# A minibinder for a bacterial CBS domain-containing protein

The target is a bacterial CBS domain-containing protein: MLKARDIMTSQVITITPEASIADLAKLLETHRINGAPVLDPEGRLVGIITQTDLIQRAQDLKLPPALNILDLHLFLETPSHFQRRLEKMLGTTVREVMTPDPVTIAPETPLSSIAALMERKKVHTLPVLETGRLVGIIGKIDLIRALAREGSG

The starting design is a 93-residue minibinder: GLSKMEKILIKMKKVLNELWKLGDEDAPDEEIAKVSKEFYKLAKEWEKEAEKEKDRQAYLDNDLVYEQLKDEFVRFNVSMFVKFINKARGKPQ

The two are predicted to dock like this:
Amino acid sequence: MLKARDIMTSQVITITPEASIADLAKLLETHRINGAPVLDPEGRLVGIITQTDLIQRAQDLKLPPALNILDLHLFLETPSHFQRRLEKMLGTTVREVMTPDPVTIAPETPLSSIAALMERKKVHTLPVLETGRLVGIIGKIDLIRALAREGSG
Amino acid sequence: GLSKMEKILIKMKKVLNELWKLGDEDAPDEEIAKVSKEFYKLAKEWEKEAEKEKDRQAYLDNDLVYEQLKDEFVRFNVSMFVKFINKARGKPQ
Repeated sequence: MLKARDIMTSQVITITPEASIADLAKLLETHRINGAPVLDPEGRLVGIITQTDLIQRAQDLKLPPALNILDLHLFLETPSHFQRRLEKMLGTTVREVMTPDPVTIAPETPLSSIAALMERKKVHTLPVLETGRLVGIIGKIDLIRALAREGSG
Repeated sequence: GLSKMEKILIKMKKVLNELWKLGDEDAPDEEIAKVSKEFYKLAKEWEKEAEKEKDRQAYLDNDLVYEQLKDEFVRFNVSMFVKFINKARGKPQ
């Protein structure tokens, strides 16, 4: 029976709550990851932040390009309004956008429990803690891949 | 033969390839937005077809690819956002 330790990513890229949203975007792009646990200076897990959180914030601020595909008129606004929205985005910290106190699992958590938890709590990313320390992360794709592999065969 | 679900996934991948090409070419934002709307349209079509699927293994296999394509689409948007931030901050060419 597969458990969290069997499917998790153990080399976890993290970020601090004080980092800017621009730093987050660069981190996600550079490492080609969907999200990152947020650790305080003592190494404690204080949140989770994802590329969806980044895109949602940009959409809330109506920032181009392509990030707000439902509003093709963003390009017609005055320069001063655009500048203010840009300044708000650049001043946004990870703490302001992250999900605080995220749902977590243990390395021994069975795959079926992970699936149920993601569905019940409506979460797609789960940090894995062992004795209070971050040891891994599981995304929805990791779960689906594992479920498909168990059914093969 | 390819199922309807699989055919839609192929179209979604082609749209993503076009988006990456447009991004690399610094195409106008209006063009990128138009192609992005096609991706959303195909995603909605896929979800309707997926609701009909009774075979758990077939559903999971296609859902894996679908989720990977959605993650790639968001990654494209993050890449475009990084380019936007770099230009706004006066980052080097």

None of these binders has been made or tested; every structure and outcome here is a computed prediction.

## The binder's third helix

Step 1. Gain, loss or no change from Asn77Leu in the starting design, our first working design?

Result: A predicted loss. Asn77, on the binder's third helix, only grazes the target's Ile55 and Ala66. With leucine there, the binder cannot be placed reliably on the target, and such light contacts do not explain why.

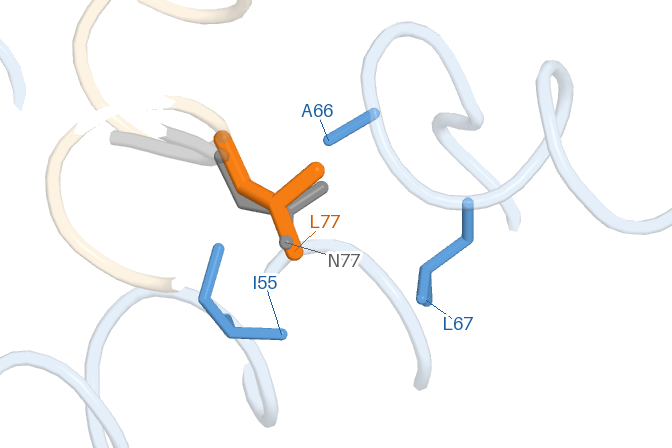
Asn77Leu, with the old side chain in gray, the new one in orange and the target's Ile55, Ala66 and Leu67 in blue. These views use one predicted model apiece and draw its polar contacts as dashes; the text follows the consensus of the predictions, so the two can differ.

Step 2. Is the Phe81Asp + Val82Trp variant expected to bind the target worse?

Result: Yes, far worse. The binder's Phe81 nestles among the target's Ala25, Leu54, Ala58, Leu67 and Met89, while its neighbor Val82 meets the target's Ala25, Lys26 and Glu29. The variant has no dependable pose. Burying a charge in a hydrophobic patch is probably costly, and tryptophan may be too bulky, but the two effects cannot be separated.

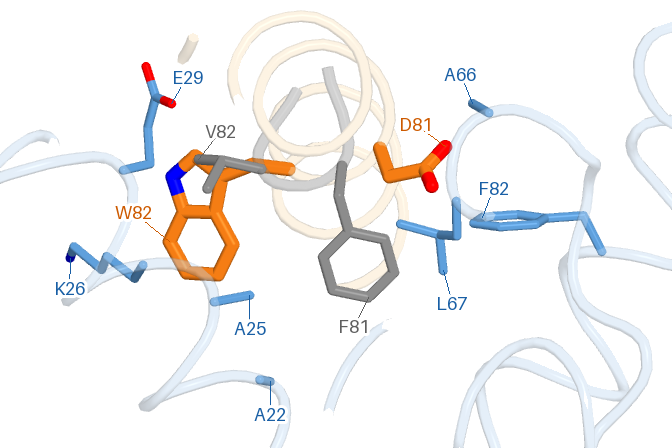
Phe81Asp + Val82Trp, with target residues including Ala25, Lys26, Glu29 and Leu67.

Step 3. What is your verdict on Leu64Phe + Asn77Tyr: a help, a hindrance, or neither?

Result: A large predicted hindrance. The binder's Leu64 rests against the target's Ile144 and Arg145, farther back along the third helix from Asn77. Either aromatic ring might crowd the interface, though the variant's placement is too uncertain to show it.

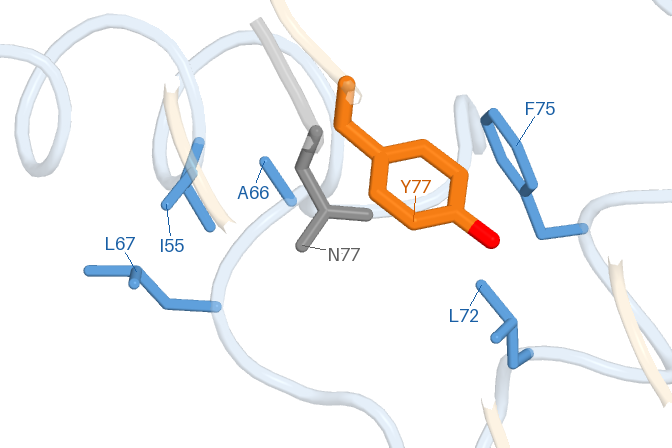
Asn77Tyr, with the target's Ile55, Ala66, Leu67, Leu72 and Phe75.

Step 4. How would you classify predicted binding after Asp71Arg: increased, decreased or unchanged?

Result: Decreased, sharply. Midway along the helix, the binder's Asp71 hydrogen-bonds to the target's Asn34 and lies against its Ile141. No clear pose emerges with arginine. Longer and oppositely charged, it probably cannot replace aspartate as a hydrogen-bond acceptor.

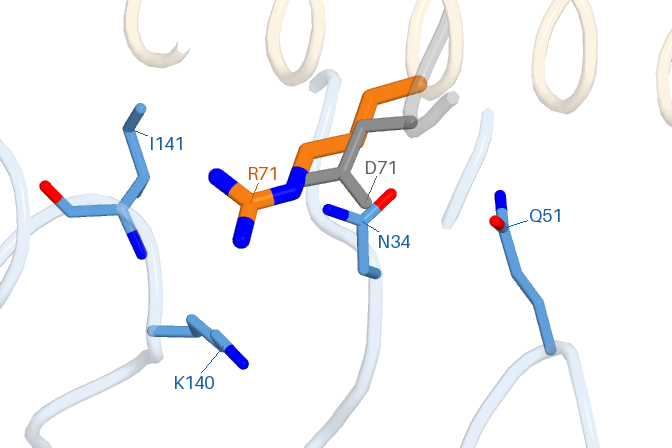
Asp71Arg, with the target's Asn34, Gln51, Lys140 and Ile141.

Step 5. Would the Met80Gln variant bind more weakly than the working design, or more strongly?

Result: Probably neither; the predictions are roughly equal. Methionine and the more polar glutamine both just brush the target's Pro65, which suggests that this position contributes little. The working design keeps Met80.

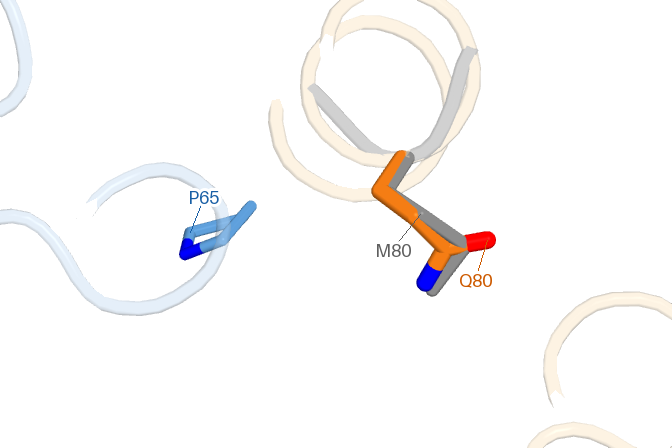
Met80Gln, with the target's Pro65.

## Hydrophobic patches around the target's Leu147 and Leu54

Step 6. Gain, loss or no change from Arg56Ile + Asp61Tyr?

Result: A predicted loss. Near the start of the third helix, the binder's Arg56 and Asp61 skim the target's Leu147 and Ala148, respectively. Trading both charges for more hydrophobic groups leaves the pose uncertain. The contacts offer no clear cause.

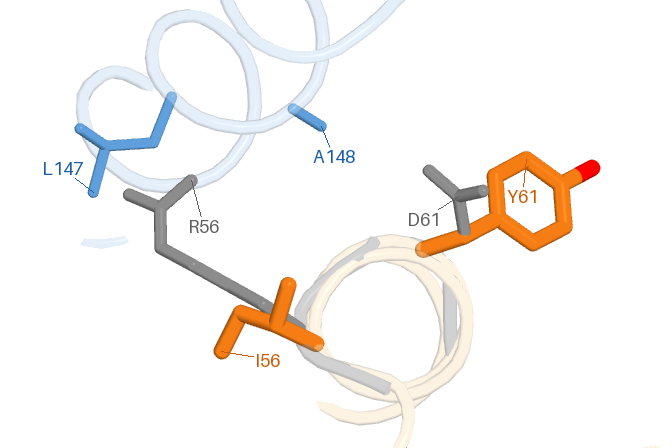
Arg56Ile + Asp61Tyr, with the variant laid onto the earlier design's pose beside the target's Leu147 and Ala148.

Step 7. Is the Leu60Met variant going to bind worse?

Result: Yes, far worse by prediction. The binder's Leu60 presses against the target's Leu147 and Ala148, whereas the methionine variant finds no reliable placement. Both side chains are hydrophobic, so leucine's branched shape may be what this surface needs.

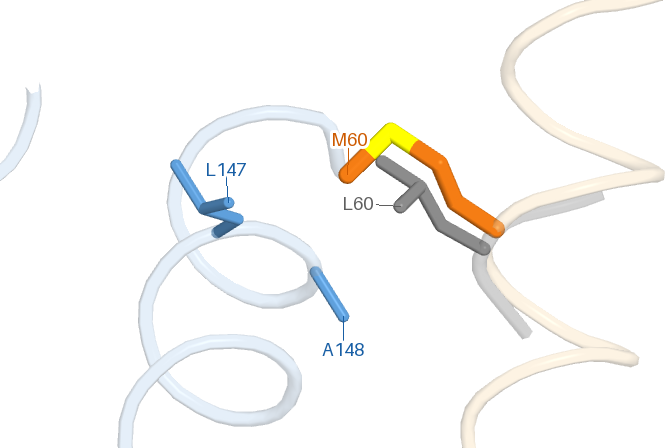
Leu60Met, with the target's Leu147 and Ala148.

Step 8. Would you call Phe81Met a help, a hindrance, or neither?

Result: A hindrance to predicted binding. Methionine keeps the position nonpolar, but the pose becomes doubtful. A flexible chain plausibly fills the patch around the target's Leu54 and Met89 less well than a broad, rigid ring.

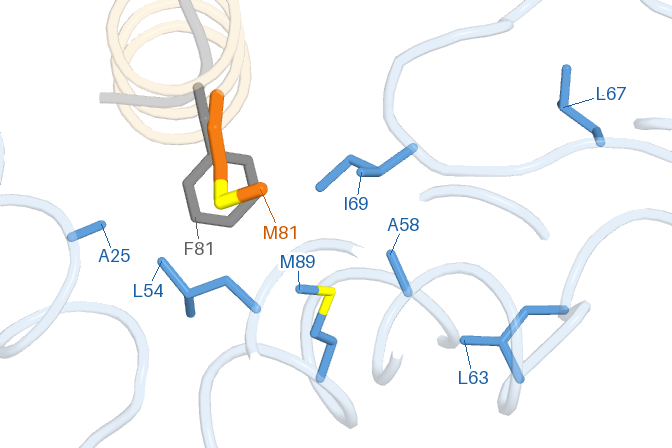
Phe81Met, with target residues including Ala25, Leu54, Ala58, Leu67 and Met89.

Step 9. With Asn77Met, is computed binding increased, decreased or unchanged?

Result: Greatly decreased. A longer, nonpolar side chain replaces the small amide beside the target's Ile55 and Ala66, and no trustworthy complex results. Again, asparagine's faint contacts do not account for the loss.

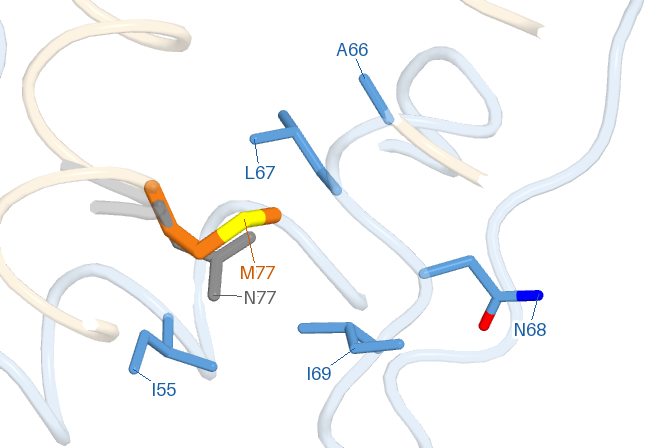
Asn77Met, with target residues including Ile55, Ala66 and Leu67.

Step 10. Would Lys37Met + Leu64Val make binding weaker, or stronger?

Result: Weaker, the prediction says. Lys37, on the binder's second helix, has no lasting contact with the target, and the variant's pose is unresolved. Valine may fall short of the target's Ile144 and Arg145, and it suits helices less well than leucine, but neither change is tried alone.

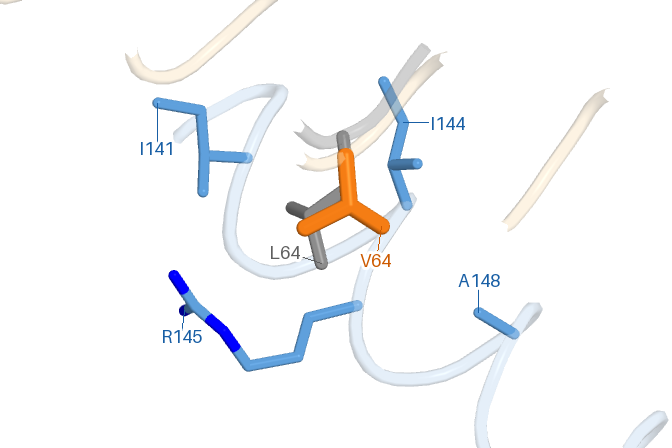
Leu64Val, with the target's Ile141, Ile144, Arg145 and Ala148.

## The polar middle and the binder's tail

Step 11. Gain, loss or no change from Val74Gln?

Result: A predicted gain. The binder's Val74 leans on the target's Gln51. Glutamine keeps that contact and also reaches the target's Asn34 with a hydrogen bond, so a polar group seems to suit these amide neighbors. Nearby, the binder's Val78 gains contact with the target's Glu29 and loses it with Leu54. Val74Gln enters the working design.

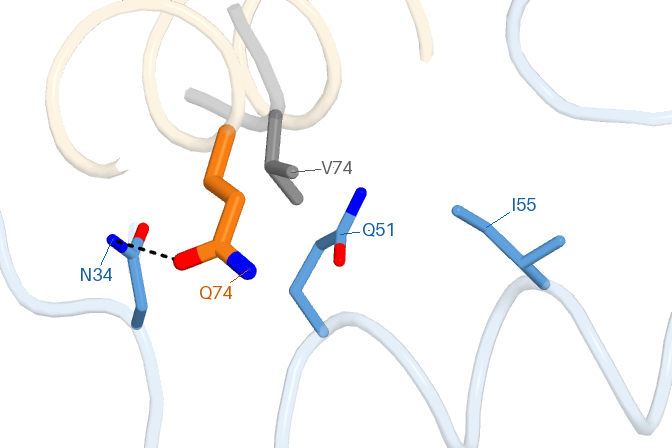
Val74Gln, with the target's Asn34, Gln51 and Ile55.

Step 12. Is the Pro92Lys variant expected to bind worse?

Result: No, about equally. Position 92 lies in the binder's tail, where neither proline nor lysine steadily touches the target, which is probably why the swap matters little. Proline stays.

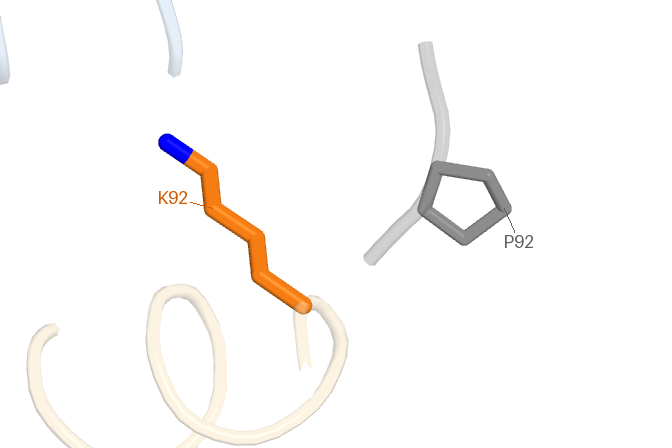
Pro92Lys, with the old binder laid onto the new pose and no target residue close enough to draw.

Step 13. What is your verdict on Gln74Glu + Asn77Leu: a help, a hindrance, or neither?

Result: A predicted help. The binder's Glu74 gives up glutamine's hydrogen bond to the target's Asn34 and bonds to its Gln51 and Thr52 instead. Asparagine at position 77 only brushes the target's Leu67 in the working design, while leucine joins the glutamate against the target's Ile55.

Elsewhere, the binder's Asp71 gains a hydrogen bond to the target's Gln51, and the binder's Val78 settles onto the target's Leu54 and Ile55. The target's Glu29 loses that valine and its hydrogen bond to the binder's Ser79. Since Asn77Leu alone is a loss in step 1, its effect may depend on position 74, a helical turn away. Both changes are carried forward.

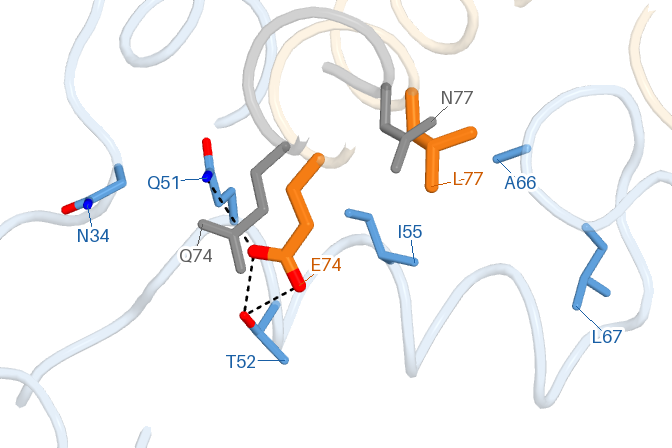
Gln74Glu + Asn77Leu, with target residues including Asn34, Gln51, Thr52 and Ile55.

## The target's Ile144 and the edges of the interface

Step 14. How would you classify modelled binding after Leu64Gln: increased, decreased or unchanged?

Result: Decreased, by a wide margin. Where leucine covers the target's Ile144 and Arg145, glutamine hardly reaches Ile144, and the pose shifts. The binder's Gln57 loses its hydrogen bond to the target's Ala148 backbone and its contact with Gly151, and the binder's Leu60 leaves the target's Leu147. The binder's Phe81 does pick up the target's Pro65. Leucine appears to anchor the start of the helix, and it stays.

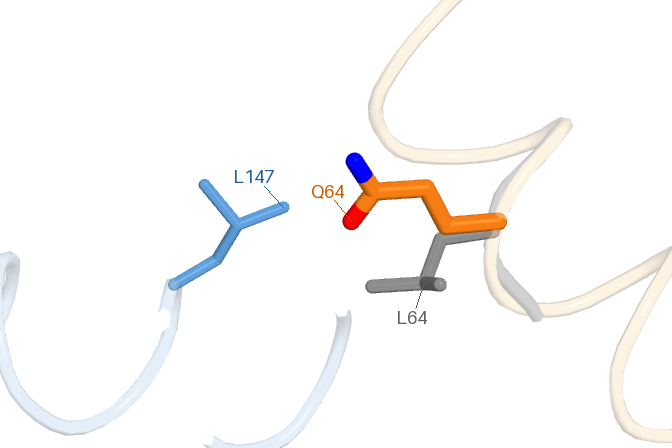
Leu64Gln, with the old binder laid onto the new pose and the target's Leu147 drawn.

Step 15. Would the Tyr40Asp variant bind more weakly than the working design, or more strongly?

Result: Probably neither; predicted binding is about level. Tyr40, on the binder's second helix, lightly touches the target's Gln59, while aspartate makes no persistent contact. The binder's Phe81 also loses the target's Ala58, apparently at little cost. Tyrosine is retained.

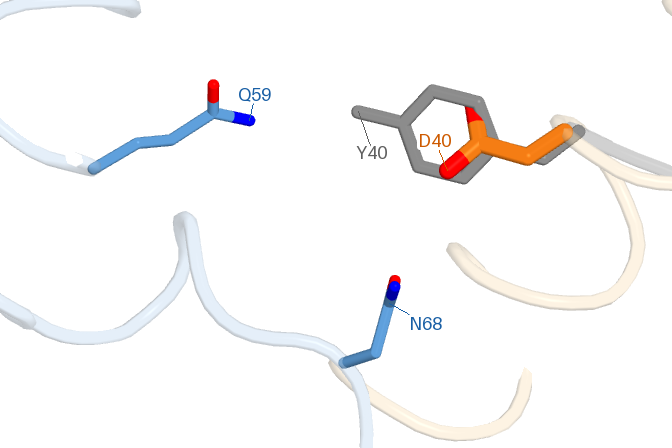
Tyr40Asp, with the target's Gln59 and Asn68.

Step 16. Gain, loss or no change from Asp63Leu + Glu74Gln?

Result: Essentially no predicted change. The binder's Leu63 rests on the target's Ile144, which aspartate only grazes. The binder's Gln74 keeps the hydrogen bonds to the target's Gln51 and Thr52 but loses the packing against Thr52, and the binder's Val78 gains contact with that same Gln51. The changes could each be neutral or could cancel; the pair is not adopted.

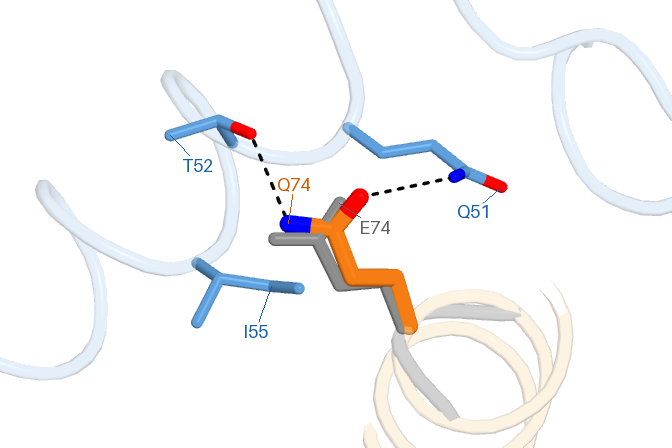
Glu74Gln, with the target's Gln51, Thr52 and Ile55.

Step 17. Is the variant with only Asp63Leu expected to bind worse?

Result: No, better. Leucine again lies against the target's Ile144, and a nonpolar partner probably suits that side chain better than a carboxylate does. Comparison with step 16 suggests that Glu74Gln offsets this benefit, making glutamate the preferred residue at binder position 74. Asp63Leu is kept.

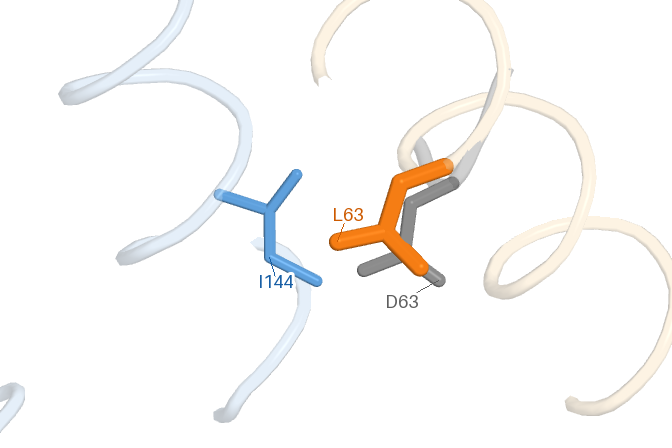
Asp63Leu, with the target's Ile144.

## The whole interface

The best design carries Asp63Leu + Val74Glu + Asn77Leu and is predicted to bind far better than the start, with a confidently modelled interface.

Its sequence is: GLSKMEKILIKMKKVLNELWKLGDEDAPDEEIAKVSKEFYKLAKEWEKEAEKEKDRQAYLDNLLVYEQLKDEFERFLVSMFVKFINKARGKPQ

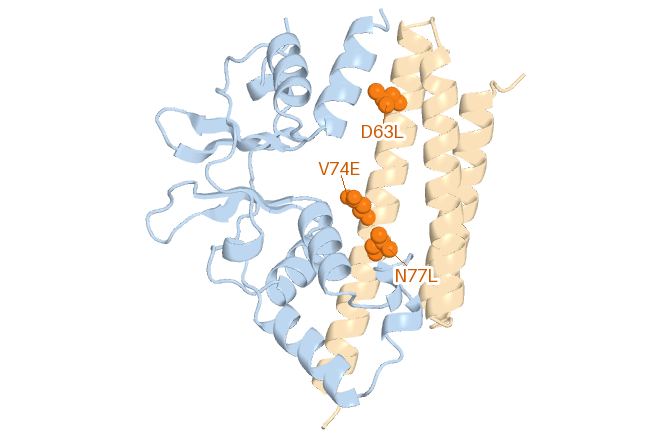
The final complex, with the target in pale blue, the binder in pale orange and the side chains that differ from the start as orange spheres.

What does this target want from a binder? The predictions favor a long helix with a polar middle between hydrophobic anchors. At one end, leucines at binder positions 60, 63 and 64 cover the target's Ile144, Arg145, Leu147 and Ala148. Flanking them, the binder's Gln57 hydrogen-bonds to the target's backbone and its Glu67 forms a salt bridge with the target's Lys140, though neither is varied here.

In the middle, the predictions favor hydrogen-bond acceptors: the binder's Asp71 and Glu74, facing the target's Asn34, Gln51 and Thr52. Beyond them, the binder's Leu77 and Val78 meet the target's Ile55, and an aromatic ring at binder position 81 occupies the patch around the target's Ala25, Leu54 and Met89. The binder's Phe84 and Ile85 extend this surface to the target's Leu86 and Leu90.

The predictions argue against arginine at binder position 71, glutamine at 64, and even seemingly mild methionine swaps at 60 and 81. They also disfavor a hydrophobic residue at 77 while 74 is still valine, so those two positions are best chosen together.